# Binder replacements against a HEPN domain-containing protein

The target is a HEPN domain-containing protein from Enterobacterales.

Target sequence: MPVTSTDFIELAKFCASRKDEIGYRNAVARAYYGAYHHVLPHLKQGPKDNHQGLIDYLTTMAWRDDAEPYPKKTLIGLGIALQSLKDQRIISDYKLEATISELDSQVAIKTAEKLLNRCAEMVKTKAS

Starting minibinder: DEEDNFSDEQIYLIVKFLFKNEGLRSLYIRLLSVVDDERIRKFILEILAQMGFGDIEKDGKIEDDSPDPEKDKKIIEKQYKELLEELKKQ

The predicted pose of the binder on its target:
Amino acid sequence: MPVTSTDFIELAKFCASRKDEIGYRNAVARAYYGAYHHVLPHLKQGPKDNHQGLIDYLTTMAWRDDAEPYPKKTLIGLGIALQSLKDQRIISDYKLEATISELDSQVAIKTAEKLLNRCAEMVKTKAS
Amino acid sequence: DEEDNFSDEQIYLIVKFLFKNEGLRSLYIRLLSVVDDERIRKFILEILAQMGFGDIEKDGKIEDDSPDPEKDKKIIEKQYKELLEELKKQ
Repeated sequence: MPVTSTDFIELAKFCASRKDEIGYRNAVARAYYGAYHHVLPHLKQGPKDNHQGLIDYLTTMAWRDDAEPYPKKTLIGLGIALQSLKDQRIISDYKLEATISELDSQVAIKTAEKLLNRCAEMVKTKAS
Repeated sequence: DEEDNFSDEQIYLIVKFLFKNEGLRSLYIRLLSVVDDERIRKFILEILAQMGFGDIEKDGKIEDDSPDPEKDKKIIEKQYKELLEELKKQ
């Protein structure tokens, strides 16, 4: 496997360590892609090539009718986390006049790490 | 995991309400200052705990970073009233 989702998270931390605006922006972007690529293979259904579609699936459909073998609140939480990261990534990539702070980068990395941990936990407890 | 009494449509409405407000940290602080229904609060807190936000007290560094927190709170209060009315229809 050339790269893993956690490689993106480690790169995000390295980018944030630059302590400058471009570093923070790239930390946000890498955190998002790490989270996205981590969640995607855990799902049996849903869009594979549509980032917003995956988020919408998690929040509105994945927890209905036994579509996925994970708790409803976990699936909804994953979707909300991905949406928050995606919105920040759009700002980081496209809004050159906006400020992305060190705190923004730390929140994005922490959110992504918690999402990864939640995925590991939901696999262990997918009895629901 | 059948502990809450919300139907799938009620869950959808609550999730839609959560999605109207961006900024995960600011959303958490402002939502919990507005949402007074204990069943809805419990549902929201359980989702946030699934995402790892249940450790906010340990971190001690979560602050509302809104440029105008009172304006944002009024928007959320209006949205919350609408949510309550929609839930009554279900």

All structures here are predicted, and the binding outcomes are computed from them rather than measured.

## Design 1: E9S

Problem: Suppose E9S is introduced into the starting binder, the first reference. What happens to binding?

Solution: Predicted binding stays about the same, so the reference stands. In binder helix 1, E9 forms a salt bridge with target R64, whereas serine makes no lasting contact. The bridge appears dispensable.

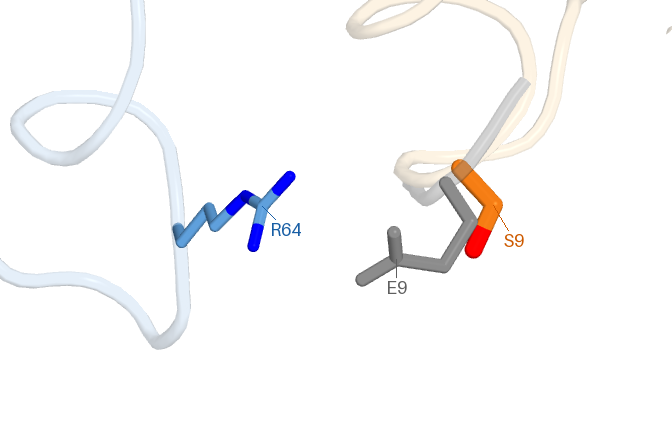
E9S beside target R64, with the old side chain gray, the new one orange and target residues blue. Dashes in these pictures mark polar contacts in a single prediction; a bond that most other predictions lack is treated as absent in the text.

## Design 2: E9Y

Problem: Would you expect E9Y to help the binder engage the target?

Solution: No, it is predicted to hinder engagement and is dropped. Tyrosine cannot form the salt bridge with target R64, but neither can the tolerated serine. The bulky ring may therefore be responsible, although the modelled complex is too uncertain to show how.

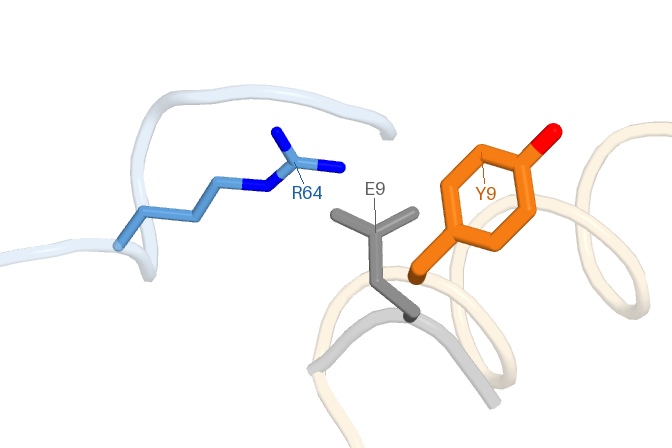
E9Y beside target R64.

## Design 3: L18Q and Q50T

Problem: How does L18Q with Q50T fare against the reference?

Solution: It fares far worse in prediction and is discarded. Binder L18, in helix 1, grazes target I80, while Q50, in helix 3, has a backbone hydrogen bond to target R118. The variant cannot be placed reliably. Branched threonine may suit the helix poorly, but neither replacement is tested alone.

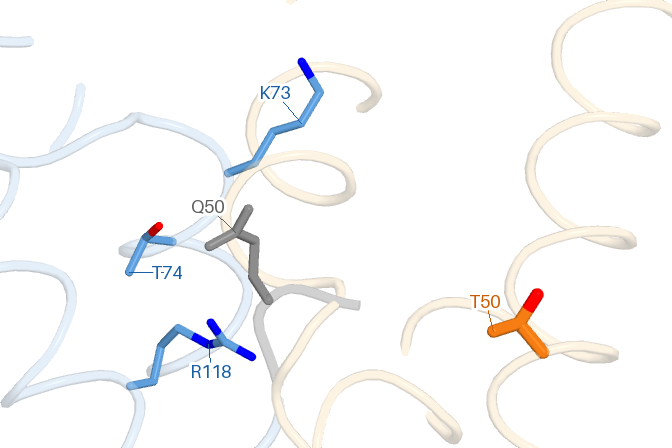
Q50T laid onto the earlier pose, with target K73, T74 and R118.

## Design 4: F43L and E46K

Problem: State whether F43L with E46K is favourable for binding.

Solution: The pair is predicted to be highly unfavourable and is dropped. In binder helix 3, F43 and E46 both rest against target K73, and E46 forms a salt bridge with it. The new contacts are uncertain, but lysine could repel K73, and leucine offers less packing surface than phenylalanine.

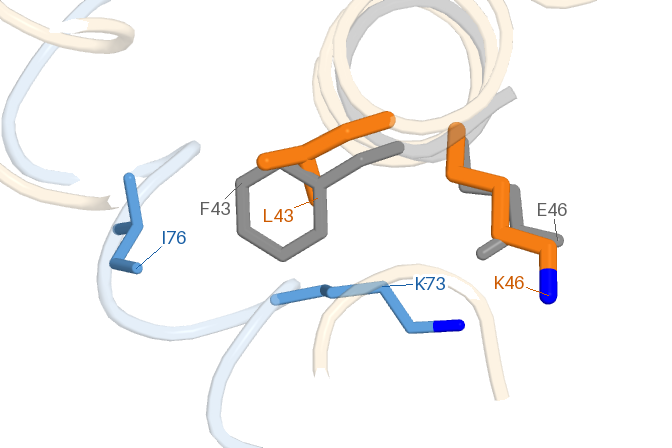
E46K and F43L with target K73 and I76.

## Design 5: Q50D

Problem: With Q50D, does the binder become less sticky toward the target?

Solution: Yes, it is modelled as much less sticky, so Q50 stays. Binder Q50 has a backbone hydrogen bond to target R118, while the aspartate variant has no dependable placement. A backbone bond does not explain a side-chain preference; perhaps short, charged aspartate unsettles the end of helix 3.

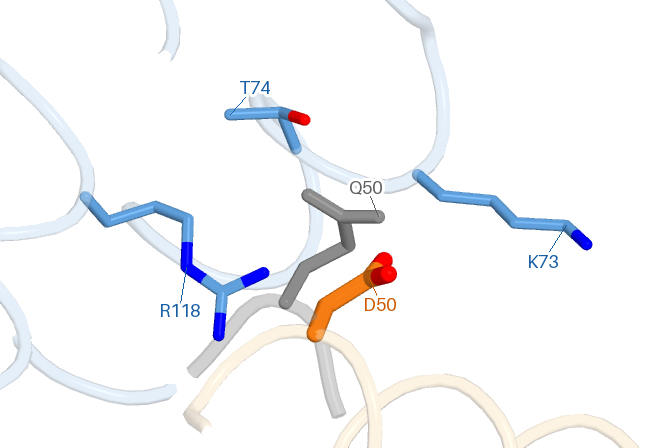
Q50D with target K73, T74 and R118.

## Design 6: R25L

Problem: Does R25L weaken the interaction?

Solution: Yes, the predicted interaction weakens greatly, and R25 is retained. This arginine in binder helix 2 lies against target L103. Leucine might seem a natural partner for another leucine, yet the variant finds no trustworthy binding position. The contacts do not explain so large a loss.

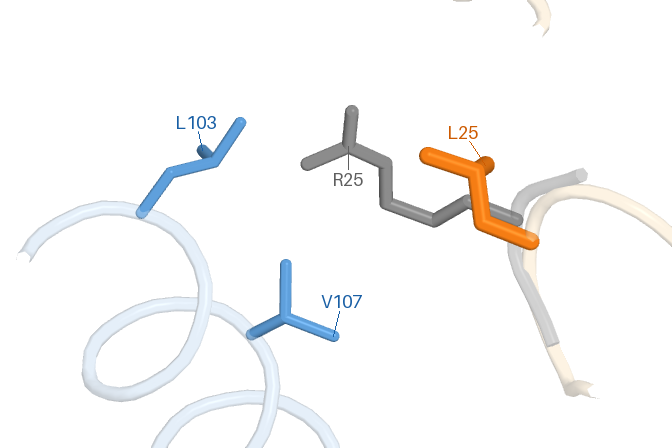
R25L laid onto the earlier pose, with target L103 and V107.

## Design 7: G52W and D59Y

Problem: What happens to binding when G52W and D59Y are introduced?

Solution: Computed binding decreases sharply, and neither is kept. Both sit in a binder loop, where G52 brushes target K114 and D59 has no persistent contact. The new arrangement is unresolved. Tryptophan may crowd a turn suited to glycine, though D59Y could also contribute.

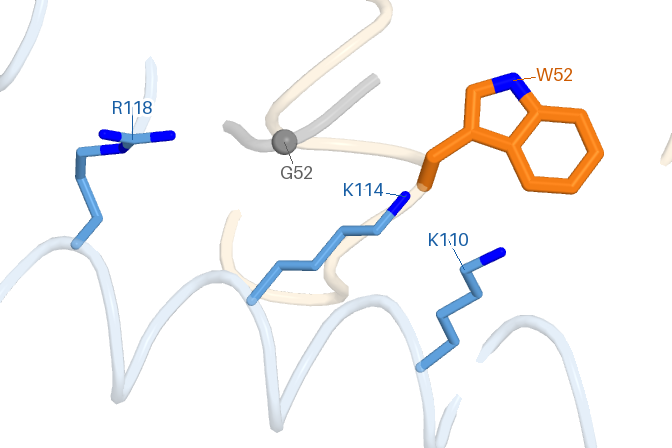
G52W laid onto the earlier pose, with target K110, K114 and R118.

## Design 8: F19R

Problem: Would you expect F19R to help engagement?

Solution: Yes, it is predicted to help greatly, and this design becomes the reference. In binder helix 1, F19 nestles against target I55, T59, I80 and Q83. Arginine keeps the packing with T59, hydrogen-bonds to T59 and Q83, and forms a salt bridge with target D56. This partly polar patch seems to suit a long side chain with a positive tip, which satisfies groups that a phenyl ring cannot.

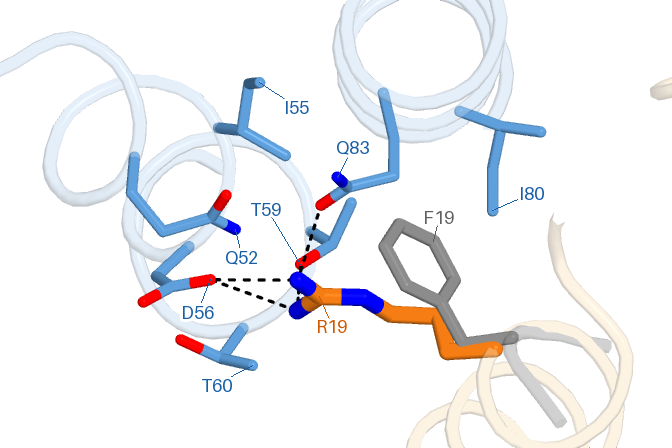
F19R with target Q52, I55, D56, T59, T60, I80 and Q83.

## Design 9: F53W and G54E

Problem: How does F53W with G54E compare with the reference?

Solution: It fares about equally in prediction and is not adopted. In the binder loop, F53 contacts target V107, and tryptophan also reaches target S84. Neither G54 nor E54 holds a contact, while binder L24 newly meets target Q88. Extra contact evidently need not improve a design.

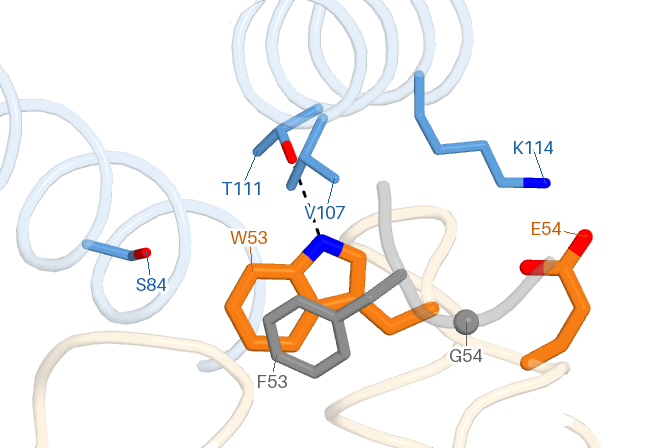
F53W and G54E with target S84, V107, T111 and K114.

## Design 10: F43Q and M51Y

Problem: Is F43Q with M51Y favourable or unfavourable?

Solution: It is computed to be very unfavourable, so the reference stands. Binder F43 lies against target K73. Loop residue M51 sits on target I80 and A81, with a backbone hydrogen bond to K114. No reliable complex emerges for the variant. Glutamine may sacrifice packing, and rigid tyrosine may fit less well than flexible methionine, but their effects are not separated.

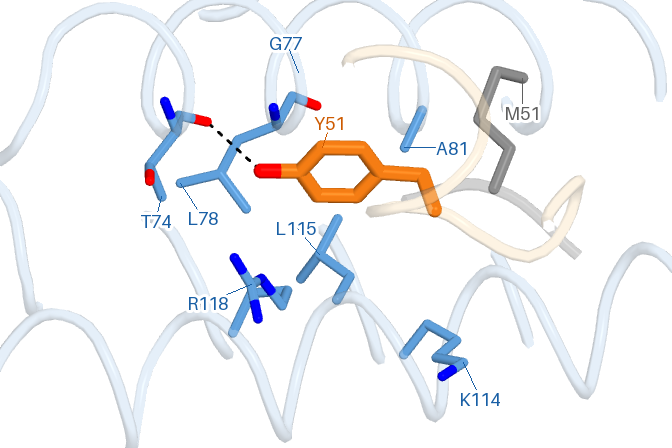
M51Y with target T74, G77, L78, A81, K114, L115 and R118.

## Design 11: R19P

Problem: Does R19P make the binder less sticky?

Solution: Yes, it is predicted to be far less sticky, and R19 stays. The variant's placement is uncertain, but proline cannot reproduce arginine's salt bridge to target D56 or its hydrogen bonds to T59 and Q83. Lacking a backbone amide hydrogen, it probably also disturbs binder helix 1.

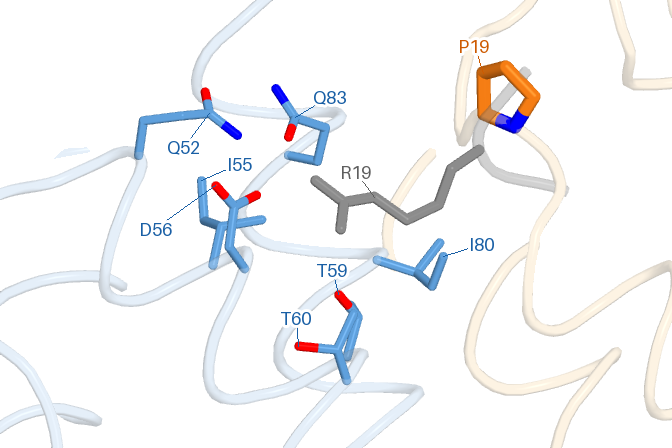
R19P laid onto the earlier pose, with target Q52, I55, D56, T59, T60, I80 and Q83.

## Design 12: D55Q

Problem: Does D55Q weaken the interaction?

Solution: No, the modelled interaction is essentially unaffected, and the reference stands. The salt bridge from binder loop residue D55 to target K114 becomes a glancing contact. Binder L24 and I56 gain packing with target S84 and Q106, respectively. Binder R19 loses its hydrogen bond to target Q83, and binder E22 no longer sits near the like-charged target D87. These shifts may offset one another.

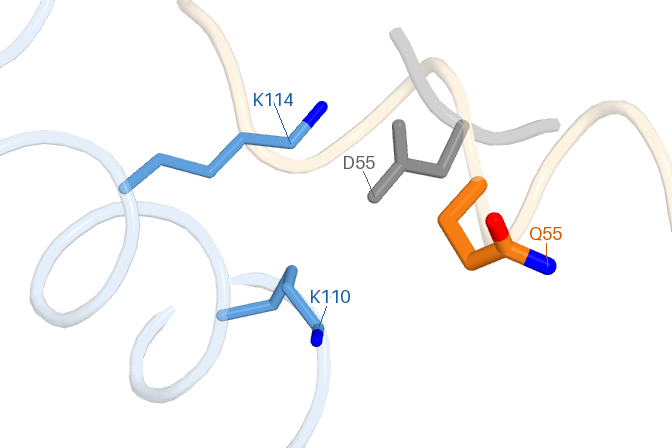
D55Q with target K110 and K114.

## Design 13: E2Y and I47M

Problem: Suppose E2Y and I47M are introduced together. What happens to binding?

Solution: Predicted binding falls steeply, and both are discarded. Binder E2, in a loop, has no stable contact, whereas I47 in helix 3 fits against target I76, G77 and I80. Losing isoleucine's shape on this nonpolar patch is the likelier cause, but I47M is not tested alone and the new contacts are unresolved.

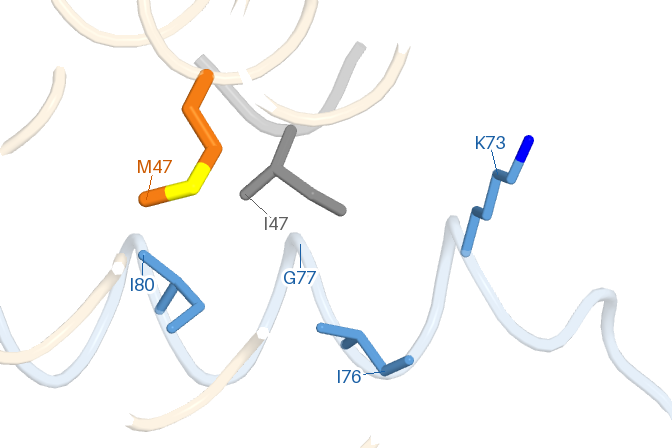
I47M laid onto the earlier pose, with target K73, I76, G77 and I80.

## Design 14: E46R and D55A

Problem: Would you expect E46R with D55A to help engagement?

Solution: No, the pair is expected to hinder it severely and is dropped. Binder E46 and D55 form salt bridges with target K73 and K114, respectively. Neither new side chain can do so, and the variant has no convincing placement. Since D55Q is tolerated, suspicion falls mainly on the positive charge facing K73.

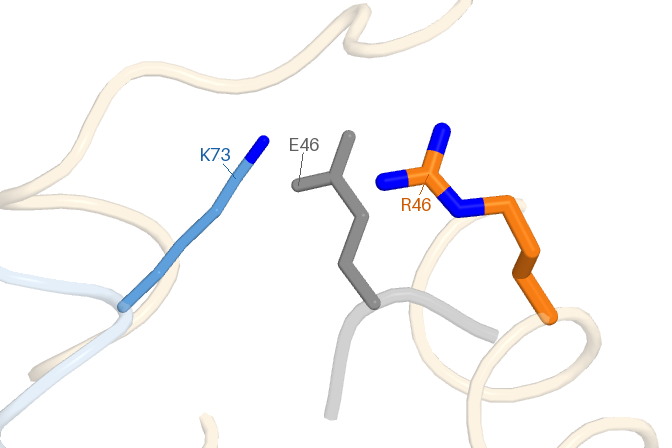
E46R laid onto the earlier pose, with target K73.

## Design 15: R19K and L24K

Problem: How does R19K with L24K fare against the reference?

Solution: It fares better in prediction and becomes the reference. Binder K19 keeps the salt bridge to target D56 and the hydrogen bond to T59, and lies against T59, I80 and Q83. In the adjoining binder loop, L24 has no steady partner, but K24 forms a salt bridge with target D104. The bridge from binder D55 to target K114 is lost. The new charge pair plausibly helps, though neither replacement can be credited alone.

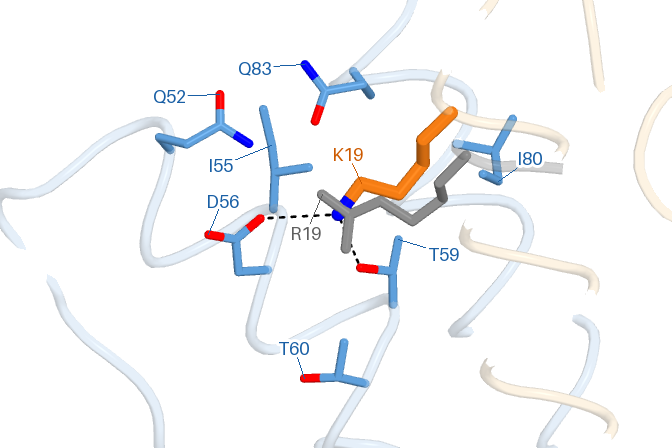
R19K with target Q52, I55, D56, T59, T60, I80 and Q83.

## Design 16: Y12Q

Problem: State whether Y12Q is favourable or unfavourable.

Solution: Neither; it is predicted to be neutral and is not kept. Y12 in binder helix 1 leans on target T60, while glutamine contacts both T60 and W63. An aromatic ring seems unnecessary here.

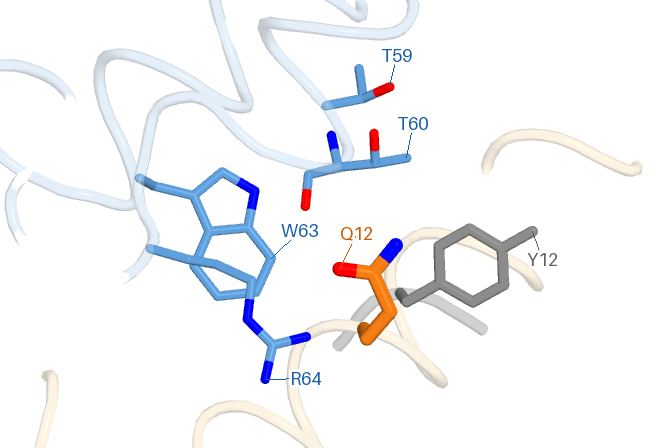
Y12Q with target T59, T60, W63 and R64.

## Design 17: Y12D and E22R

Problem: With Y12D and E22R, does the binder become less sticky?

Solution: No, it is modelled as stickier, and both replacements enter the reference. Binder D12 only skims target T60, W63 and R64, giving up tyrosine's packing. At binder loop position 22, a backbone hydrogen bond to target Q88 gives way to packing against Q83 and a salt bridge with D87. Binder I47 and M51 also gain contact with target G77 and S84, respectively. Matching the charge of D87 is a plausible explanation, though E22R is not tested alone.

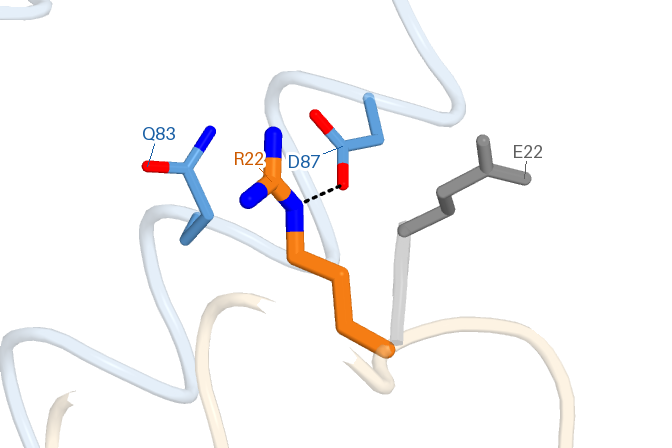
E22R with target Q83 and D87, the old binder laid onto the new pose.

## Design 18: E46K and F53I

Problem: Does E46K with F53I weaken the interaction?

Solution: Yes, the predicted interaction weakens, so the reference stands. Binder K46 still touches target K73 but loses the salt bridge, and I53 loses phenylalanine's contact with target V107. Either loss may matter. Elsewhere, binder G23, K24 and R25 gain contacts with target S84, Q88 and V107, while binder I47, A49 and M51 lose theirs with target G77, K114 and I80. The gains apparently do not compensate.

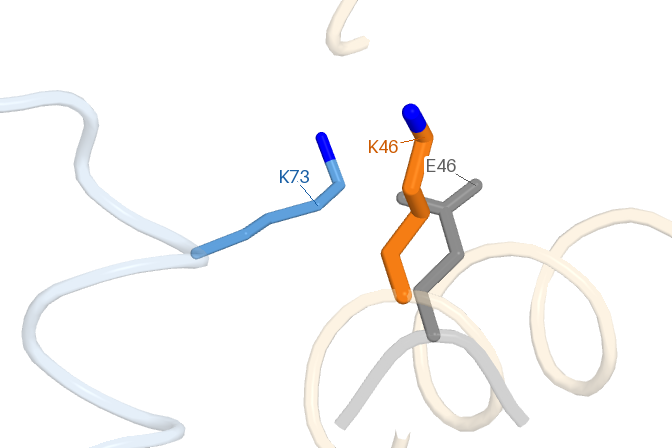
E46K beside target K73.

## The overall best design

Design 17 is best, with predicted binding far better than the start. Relative to the starting binder it carries Y12D, F19K, E22R and L24K.

Final sequence: DEEDNFSDEQIDLIVKFLKKNRGKRSLYIRLLSVVDDERIRKFILEILAQMGFGDIEKDGKIEDDSPDPEKDKKIIEKQYKELLEELKKQ

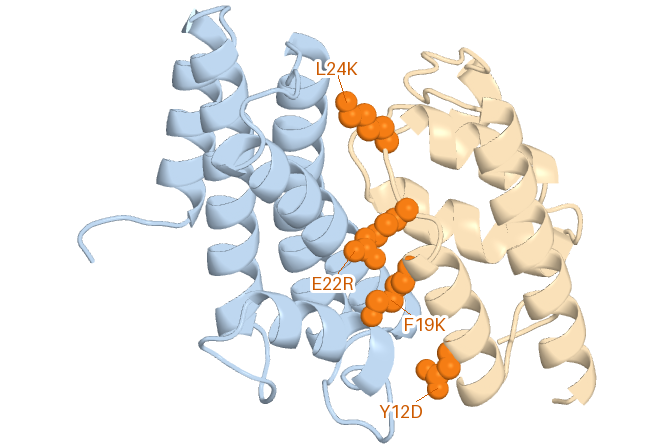
The final complex, with the target pale blue, the binder pale orange and side chains that differ from the start as orange spheres.

## What this target wants from a binder

The predictions favor long, positive side chains at binder positions 19, 22 and 24, facing target D56, D87 and D104. The evidence is clearest at 19, since the other two change only alongside another replacement. Acidic binder residues D8 and E46 complement target K72 and K73.

The favored design also keeps a nonpolar centre. Binder I47 and M51 cover the target helix around I76, G77, I80 and A81. Around them, binder I11, V15, F43 and F53 meet target W63, I76, K73 and V107, respectively. Binder positions 12 and 55 tolerate glutamine, and 9 tolerates serine.

The predictions argue against tyrosine at binder position 9, proline at 19, leucine at 25 and aspartate at 50. On the less direct evidence of paired replacements, they also favor avoiding a positive charge at 46 and leaving F43, I47, M51 and G52 unchanged.